# Mutating a nanobody against a Phytophthora RXLR effector

The target is the WY domain of an RXLR effector protein from Phytophthora fragariae: MADWHVVQQRMMPDETNADFAAALRDLGGNNMIRERVLLAQFYRSLDRTTRLLVKQRPKPATLEKAVGKATEINAD

The starting binder is a nanobody, numbered sequentially along its chain: EVQLVESGGGQVETGGSLRLSCQASGSTSNIFYMAWFRQRPGKEREFVATILWLDGLTTYGSSVKGRFTISRDNAKSTVYLQMNSLKPEDTAVYYCYAWYGLRKSWGQGTQVTVSS

This is the structural model for those sequences.
Amino acid sequence: MADWHVVQQRMMPDETNADFAAALRDLGGNNMIRERVLLAQFYRSLDRTTRLLVKQRPKPATLEKAVGKATEINAD
Amino acid sequence: EVQLVESGGGQVETGGSLRLSCQASGSTSNIFYMAWFRQRPGKEREFVATILWLDGLTTYGSSVKGRFTISRDNAKSTVYLQMNSLKPEDTAVYYCYAWYGLRKSWGQGTQVTVSS
């Protein structure tokens, strides 16, 4: 299971950690099927190159991990 | 880049209703979600509502749940905030927000004033 504290530290500066966490829980945290839906929609929001790199192994299982991976890819 | 323009703010009596709109323009195909935040006088900016762009799934801040409804029209790249049962504590500048392709945009804000 991902460390929620670590995920919160990677949140955007304009959102509070509590608001971001609440939005994530409401959108997918209670429903494993919803996590796949969130991931699919997140991937469509990325440029093609970033999308392909994020989806390579190890493939993220949660939105939080996918966002973190995409952020690291685009930091370079 | 996505530009956001809010409209629909104004003055309304306690118990009244307002509908805010936020139109996105530019590279709108990459929108992941859109949201409303607000900043009340003397307070930090707080989350109001979010909508996942493709599925339309919604979530709300606890202070507005049951009174506010976020919706969207993907063809017009527009998100709405229907605000019902307004209270003086809802007085704030309301900001539209979009997260798209790991980038973010904020609108300039629209003032909502709820008088007694």

All structures and binding effects here are computed, and would need experiments to confirm them.

1. With F32S+T59H+K104R in the binder, predicted engagement of the target wanes. In the starting design, F32 in CDR1 packs against the target's Q41, F42 and L63, T59 in CDR2 touches A23 and hydrogen-bonds to D26, and K104 in CDR3 rests on M12. The candidate has no reliable pose. Swapping a large aromatic ring for serine is a plausible cause, though any of the mutations could contribute.

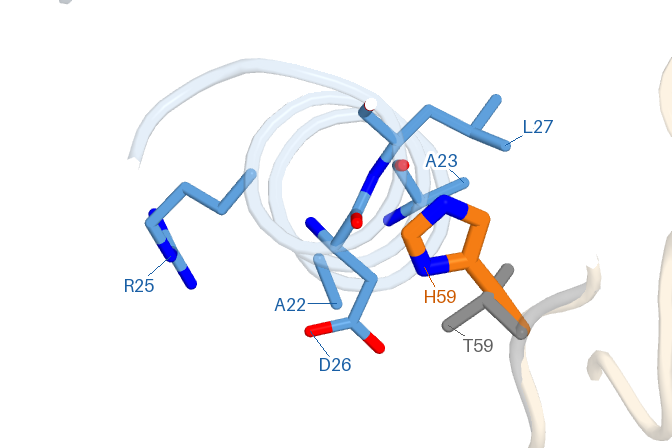
T59H overlaid on the earlier pose near target A23 and D26, with the old side chain gray, the new one orange and target residues blue. Each close-up shows one of several predicted models, with close polar atoms joined by dashes; the discussion ignores those that don't recur across predictions.

2. After I31R+L54Q+Y97V, modelled binding deteriorates. Binder I31 only grazes the target's S45, but L54 in CDR2 packs on Q41 and hydrogen-bonds to it through the backbone, while Y97 in CDR3 lies against M12. No clear pose emerges. Glutamine is more polar than leucine and valine is shorter than tyrosine, so packing may suffer at both sites.

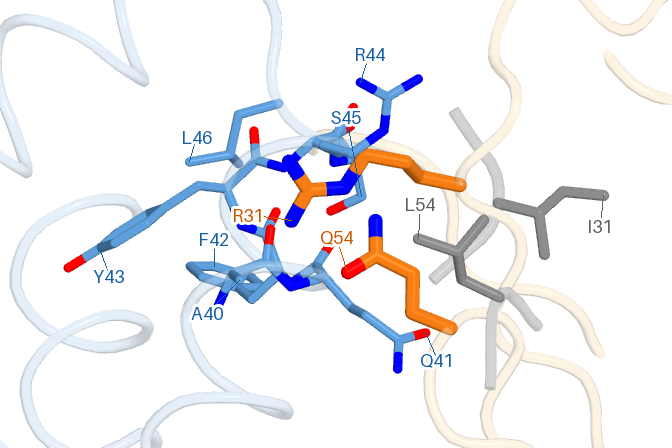
L54Q and I31R overlaid on the earlier pose, beside target Q41, R44 and S45.

3. L54T+G101V is predicted to make a poorer binder than the running best. In the original CDR3, G101 forms a backbone-to-backbone hydrogen bond with the target's S45. Valine restricts the backbone and might hinder that close approach, while threonine offers target Q41 less packing surface than leucine. With no dependable pose, both ideas remain inferences.

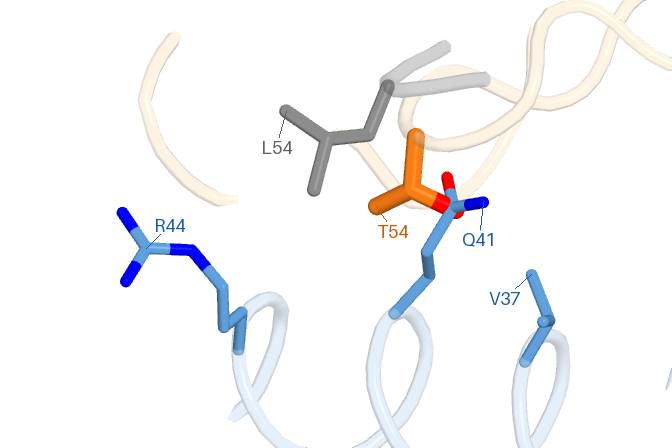
L54T overlaid on the earlier pose, near target V37, Q41 and R44.

4. The Y97V+L102F mutant looks like a step backward in predicted binding. Binder L102 sits among the target's F42, L46, A70 and N74, a largely nonpolar patch that suits leucine. Phenylalanine could be too bulky there, but Y97V also removes the ring that meets target M12. The candidate's placement is too uncertain to separate these effects.

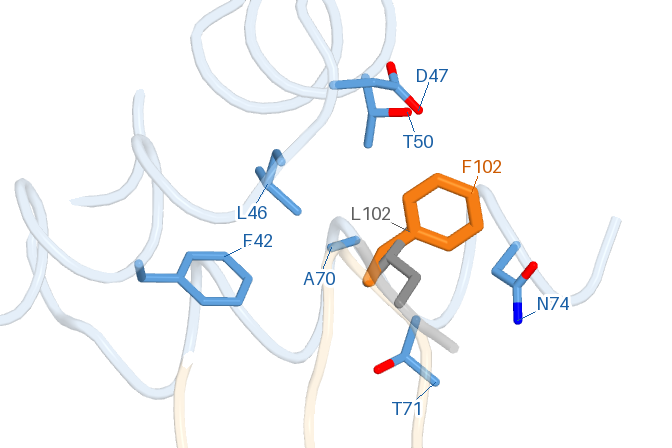
L102F among target F42, L46, A70 and N74.

5. Predicted affinity goes down with F32Y+L54N+Y100S, and the binder finds no convincing pose. Its Y100 had only brushed the target's S45, so attention falls on the other mutations. Tyrosine adds a hydroxyl to the ring that packs against target F42 and L63, and asparagine makes the contact with Q41 more polar. Either might be costly.

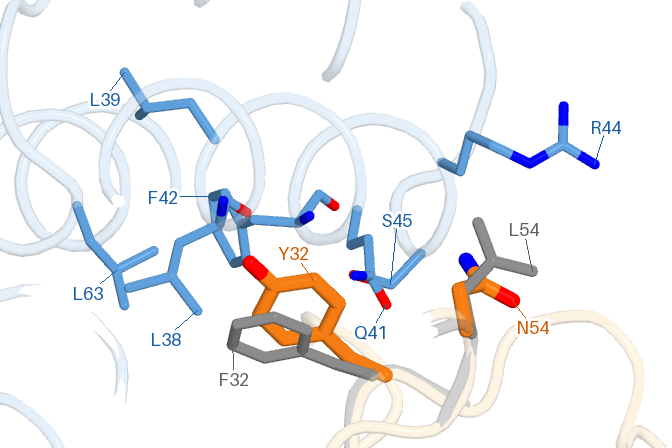
F32Y and L54N overlaid on the earlier pose, near target Q41, F42 and L63.

6. The F32L+L54P variant is expected to engage the target more weakly. Both binder positions had packed on the target's Q41, and now no pose is well supported. Leucine keeps position 32 nonpolar but gives up the flat ring. Proline lacks a backbone NH and constrains the loop, which could disturb the hydrogen bond from position 54.

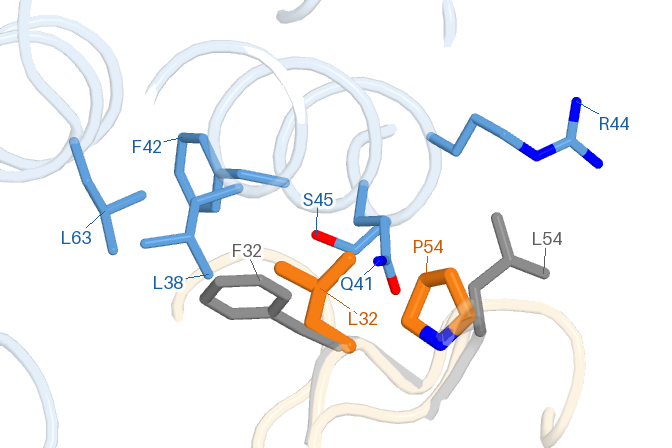
F32L and L54P overlaid on the earlier pose, around target L38, Q41 and F42.

7. Computed binding worsens after F32E+Y33L+L54H. Glutamate would bring a charge against the target's nonpolar F42 and L63, and histidine replaces the leucine on Q41. Binder Y33 had made only slight contact with target M12. The candidate has no trustworthy pose, and the starting design remains the running best.

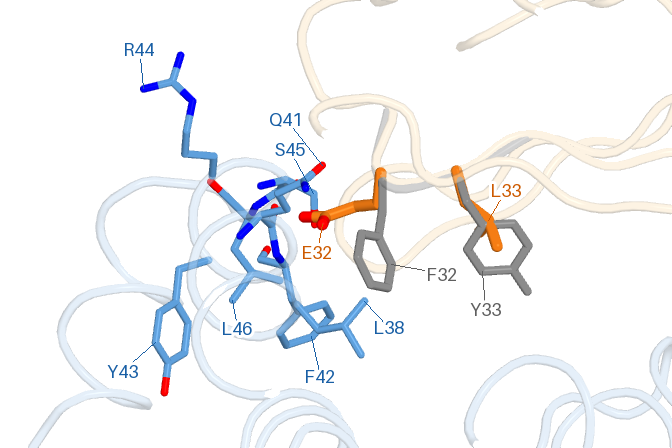
F32E and Y33L overlaid on the earlier pose, near target Q41, F42 and S45.

8. N30D+Y33L+L57Q likely gives a better binder than the running best, according to the prediction. Where Y33 skimmed the target's M12, L33 packs on F20, a natural partner for leucine. Binder Q57 trades a faint contact with target L27 for packing on I33, while D30 stays peripheral, near S45. The pose shifts: binder F32 gains target L38, and F47 and T59 gain L27, though T59 leaves A23 and W99 leaves M12. Y33L also appeared in candidate 7, so its company evidently matters. All three mutations carry forward.

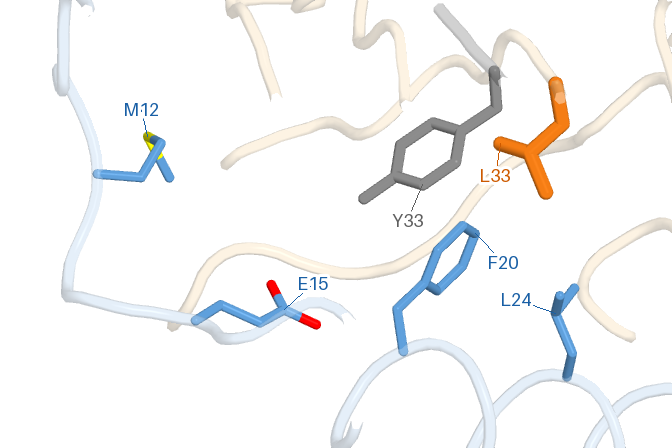
Y33L with target M12, E15, F20 and L24.

9. In the prediction, T59V+Y97F looks like an improvement. Binder T59 had been packing on the target's L27, and V59 covers A23, D26 and L27. Y97 had hydrogen-bonded to target N17 and packed on F20, whereas F97 gives up that bond and packs on both M12 and F20. Each mutation removes a hydroxyl while keeping roughly the same shape, which may suit these mostly nonpolar surfaces. As the pose shifts, binder F47 moves from target L27 to D19 and A23, and binder R45 gains a backbone hydrogen bond to N17. The binder also loses L54's backbone bond to Q41 and W99's contact with N17. Both mutations join the running best.

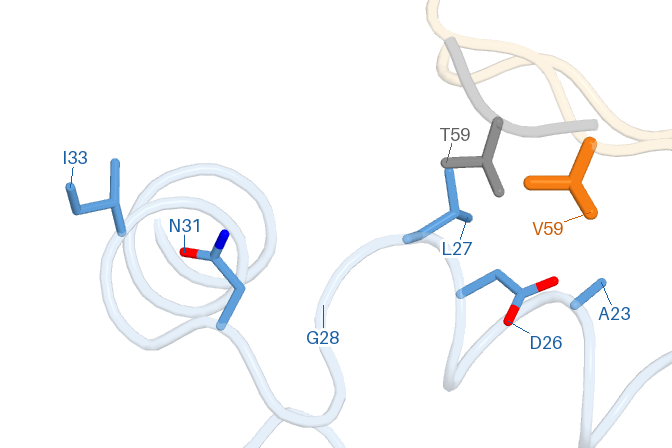
T59V beside target A23, D26 and L27.

10. With D30G+W99L+K104E, predicted affinity drops sharply and no credible pose remains. In the running best, binder W99 reaches the target's M11, L24, F42, L63 and V67, a broad hydrophobic surface that leucine probably cannot span. That is a likely cause, but K104E also reverses the charge of a residue resting on target M12 and P13, and D30G may loosen CDR1.

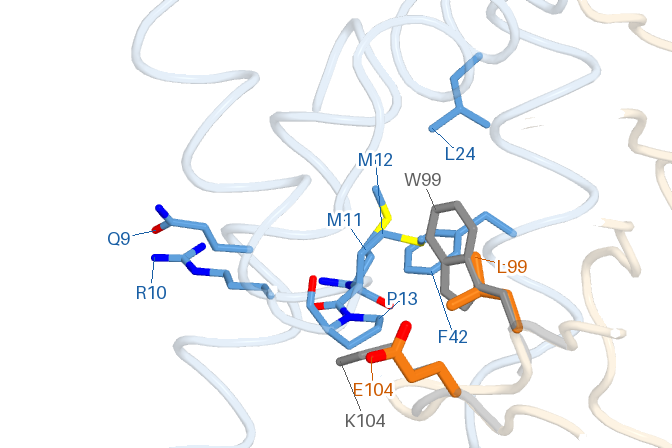
W99L and K104E overlaid on the earlier pose, near target M11, M12, P13, L24 and F42.

11. Modelled engagement falls steeply for the T50M+G101Y variant. Binder M50 packs on the target's L24, where threonine only grazed F20 and A23. Y101 replaces glycine's backbone bonds to target S45 with packing on L46, D47 and N74 and hydrogen bonds to D47, N74 and the target's own T50. The pose shifts, with binder L33 moving from target F20 to L24, F32 losing L38 and R45 losing N17, while F37 gains M11 and F47 gains L27. These attractive new contacts do not explain the drop, although displacing the earlier fit might.

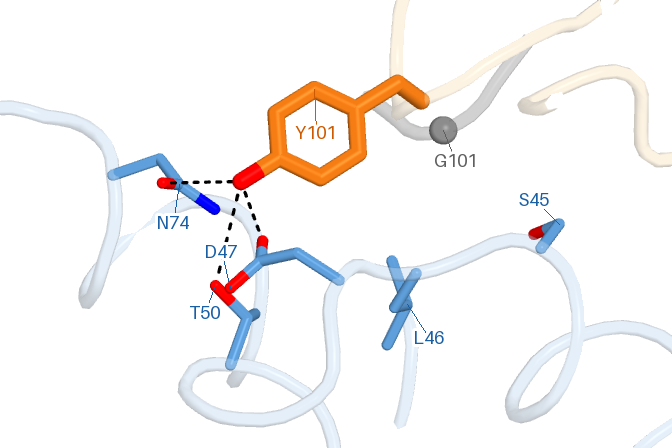
G101Y near target S45, L46, D47, T50 and N74.

12. Binding is predicted to deteriorate greatly after T50V+L102E. Position 50 of the binder had little contact to lose, whereas L102 packed on the target's A70 and N74. Glutamate would put a charge into that largely nonpolar neighborhood, a plausible penalty, but there is no firm pose to check it against.

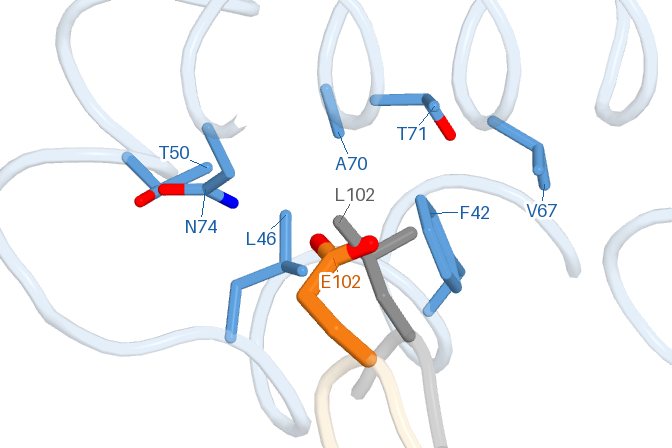
L102E overlaid on the earlier pose, among target F42, L46, A70 and N74.

13. M34I+D55L+Y100W is predicted to bind better than the running best. Binder positions 34 and 100 make no lasting target contact before or after. D55 had hydrogen-bonded to the target's Q41, and L55 packs on it while hydrogen-bonding through the backbone, perhaps keeping a polar link without the cost of burying a charge. Binder Q57 gains a hydrogen bond to Q41 and L102 gains F42, while R45 loses its bond to N17 and K104 its packing on M12. D55L is the most visible change, but the others could help by shaping the loops. All three carry forward.

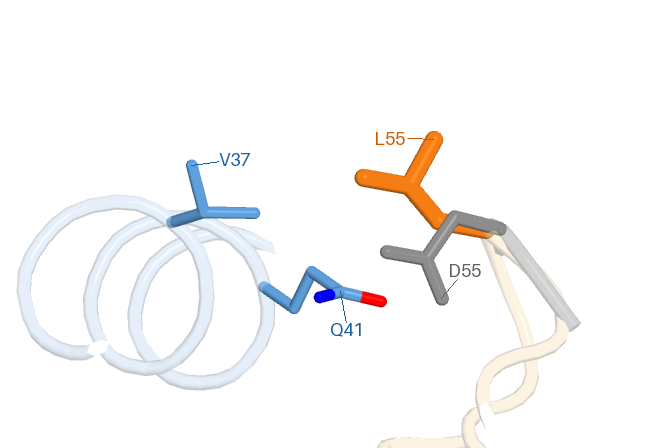
D55L beside target V37 and Q41.

14. The F32L+G101P+L102I mutant looks like a large step backward in computed binding, with no settled pose. In the running best, binder F32 packs on the target's L38, Q41, F42 and L63, and G101 makes only glancing contacts. L102 packs on F42, A70 and N74 and forms a backbone hydrogen bond to R10. All the replacements are nonpolar, which points to shape or backbone geometry as the problem.

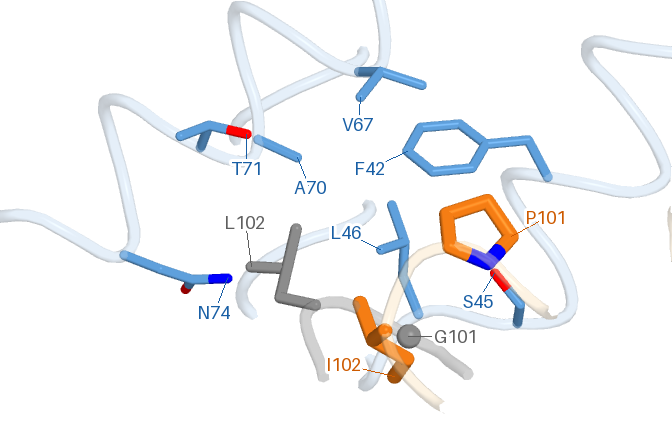
L102I and G101P near target F42, S45, L46, A70 and N74.

15. Predicted affinity falls a long way with D30E+L102D, and the binder cannot be placed reliably. D30E is a mild change at a position that just brushes the target's S45. L102D is the likelier cause, since aspartate is a poor substitute for leucine against target F42 and A70. Alongside the other replacements at 102, this suggests a need for both leucine's shape and its hydrophobicity.

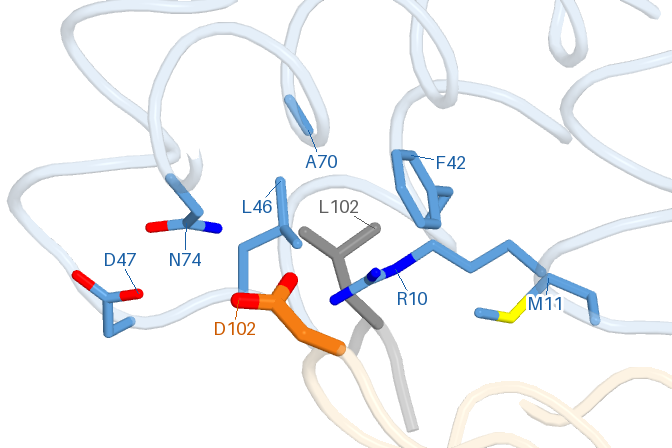
L102D overlaid on the earlier pose, near target R10, F42, A70 and N74.

16. Engagement by the D30G+L52Y+F97S variant is expected to weaken greatly. Binder L52 fits against the target's L27, L38 and Q41, where tyrosine may be too large. Serine at 97 removes the ring that packs on target F20, and glycine replaces the peripheral D30. No clear pose is available to apportion the loss.

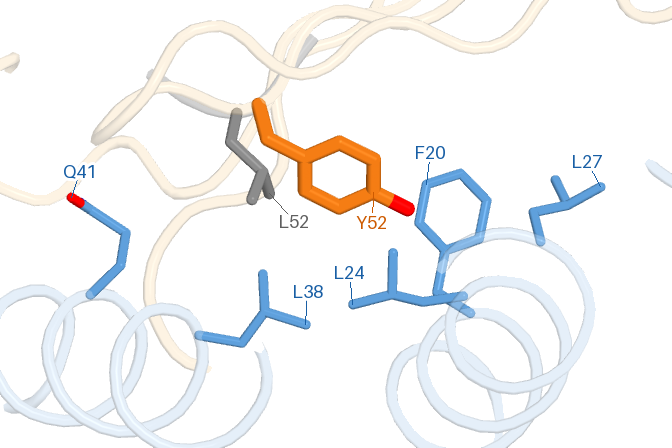
L52Y among target L24, L27, L38 and Q41.

17. After D30G+L33F+F97R, modelled binding declines severely and the pose is unresolved. Binder L33 and F97 both packed on the target's F20. A larger residue at 33 could crowd that spot, and arginine at 97 brings a charge to it. D30G's share is unknown because it never appears alone.

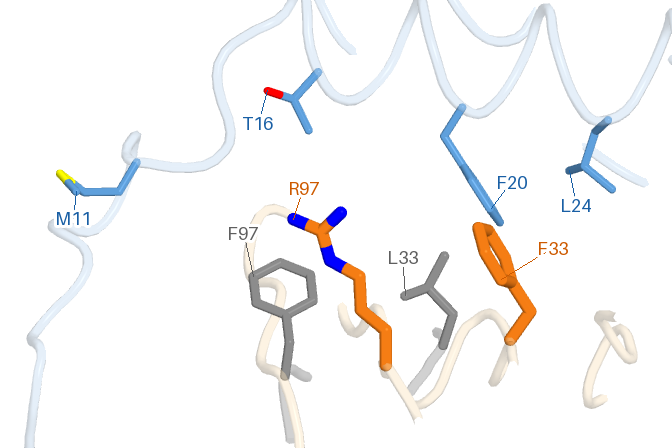
L33F and F97R near target M11, F20 and L24.

The best design overall is candidate 13, carrying N30D+Y33L+M34I+D55L+L57Q+T59V+Y97F+Y100W. It is predicted to bind far better than the starting design, with moderate confidence in the modelled interface.

Its sequence is: EVQLVESGGGQVETGGSLRLSCQASGSTSDIFLIAWFRQRPGKEREFVATILWLLGQTVYGSSVKGRFTISRDNAKSTVYLQMNSLKPEDTAVYYCFAWWGLRKSWGQGTQVTVSS

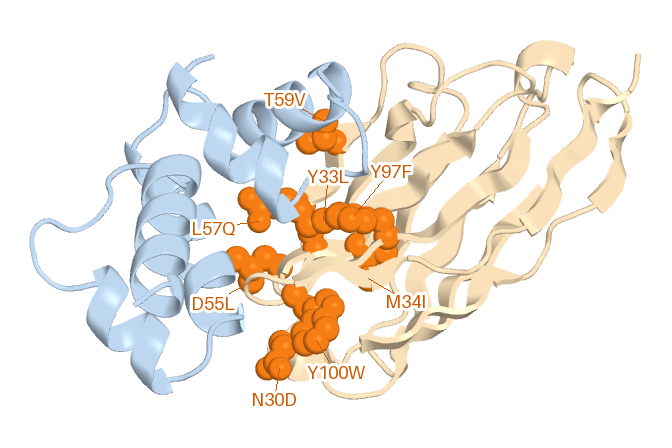
The final complex, with the target pale blue, the binder pale orange and side chains that differ from the start as orange spheres.

What does this target want? The predictions favor well-fitted nonpolar side chains against its helices, though every candidate combines mutations, so each single preference is an inference. At the center, they favor tryptophan at binder position 99, reaching target V7, M11, L24, F42, L63 and V67. Beside it are phenylalanine at 32, against L38, Q41, F42 and L63, and leucine at 102, against F42, A70 and N74.

Around target F20, they favor leucine at binder position 33 and phenylalanine at 97, supported by framework F37 and F47. Target Q41 takes packing from the binder's leucines at 52, 54 and 55, plus hydrogen bonds from Q57 and the backbone of 55. Valine at 59 covers target A23, D26 and L27, and K104 lies along R10 and M11, hydrogen-bonding to the backbone of M12.

The predictions argue against charges at binder positions 32, 97 and 102, against shrinking the rings at 32, 97 and 99, and against polar residues or proline at 54. They also disfavor extra bulk at 33, 52 and 102, and replacing the glycine at 101, even when a larger side chain makes new contacts.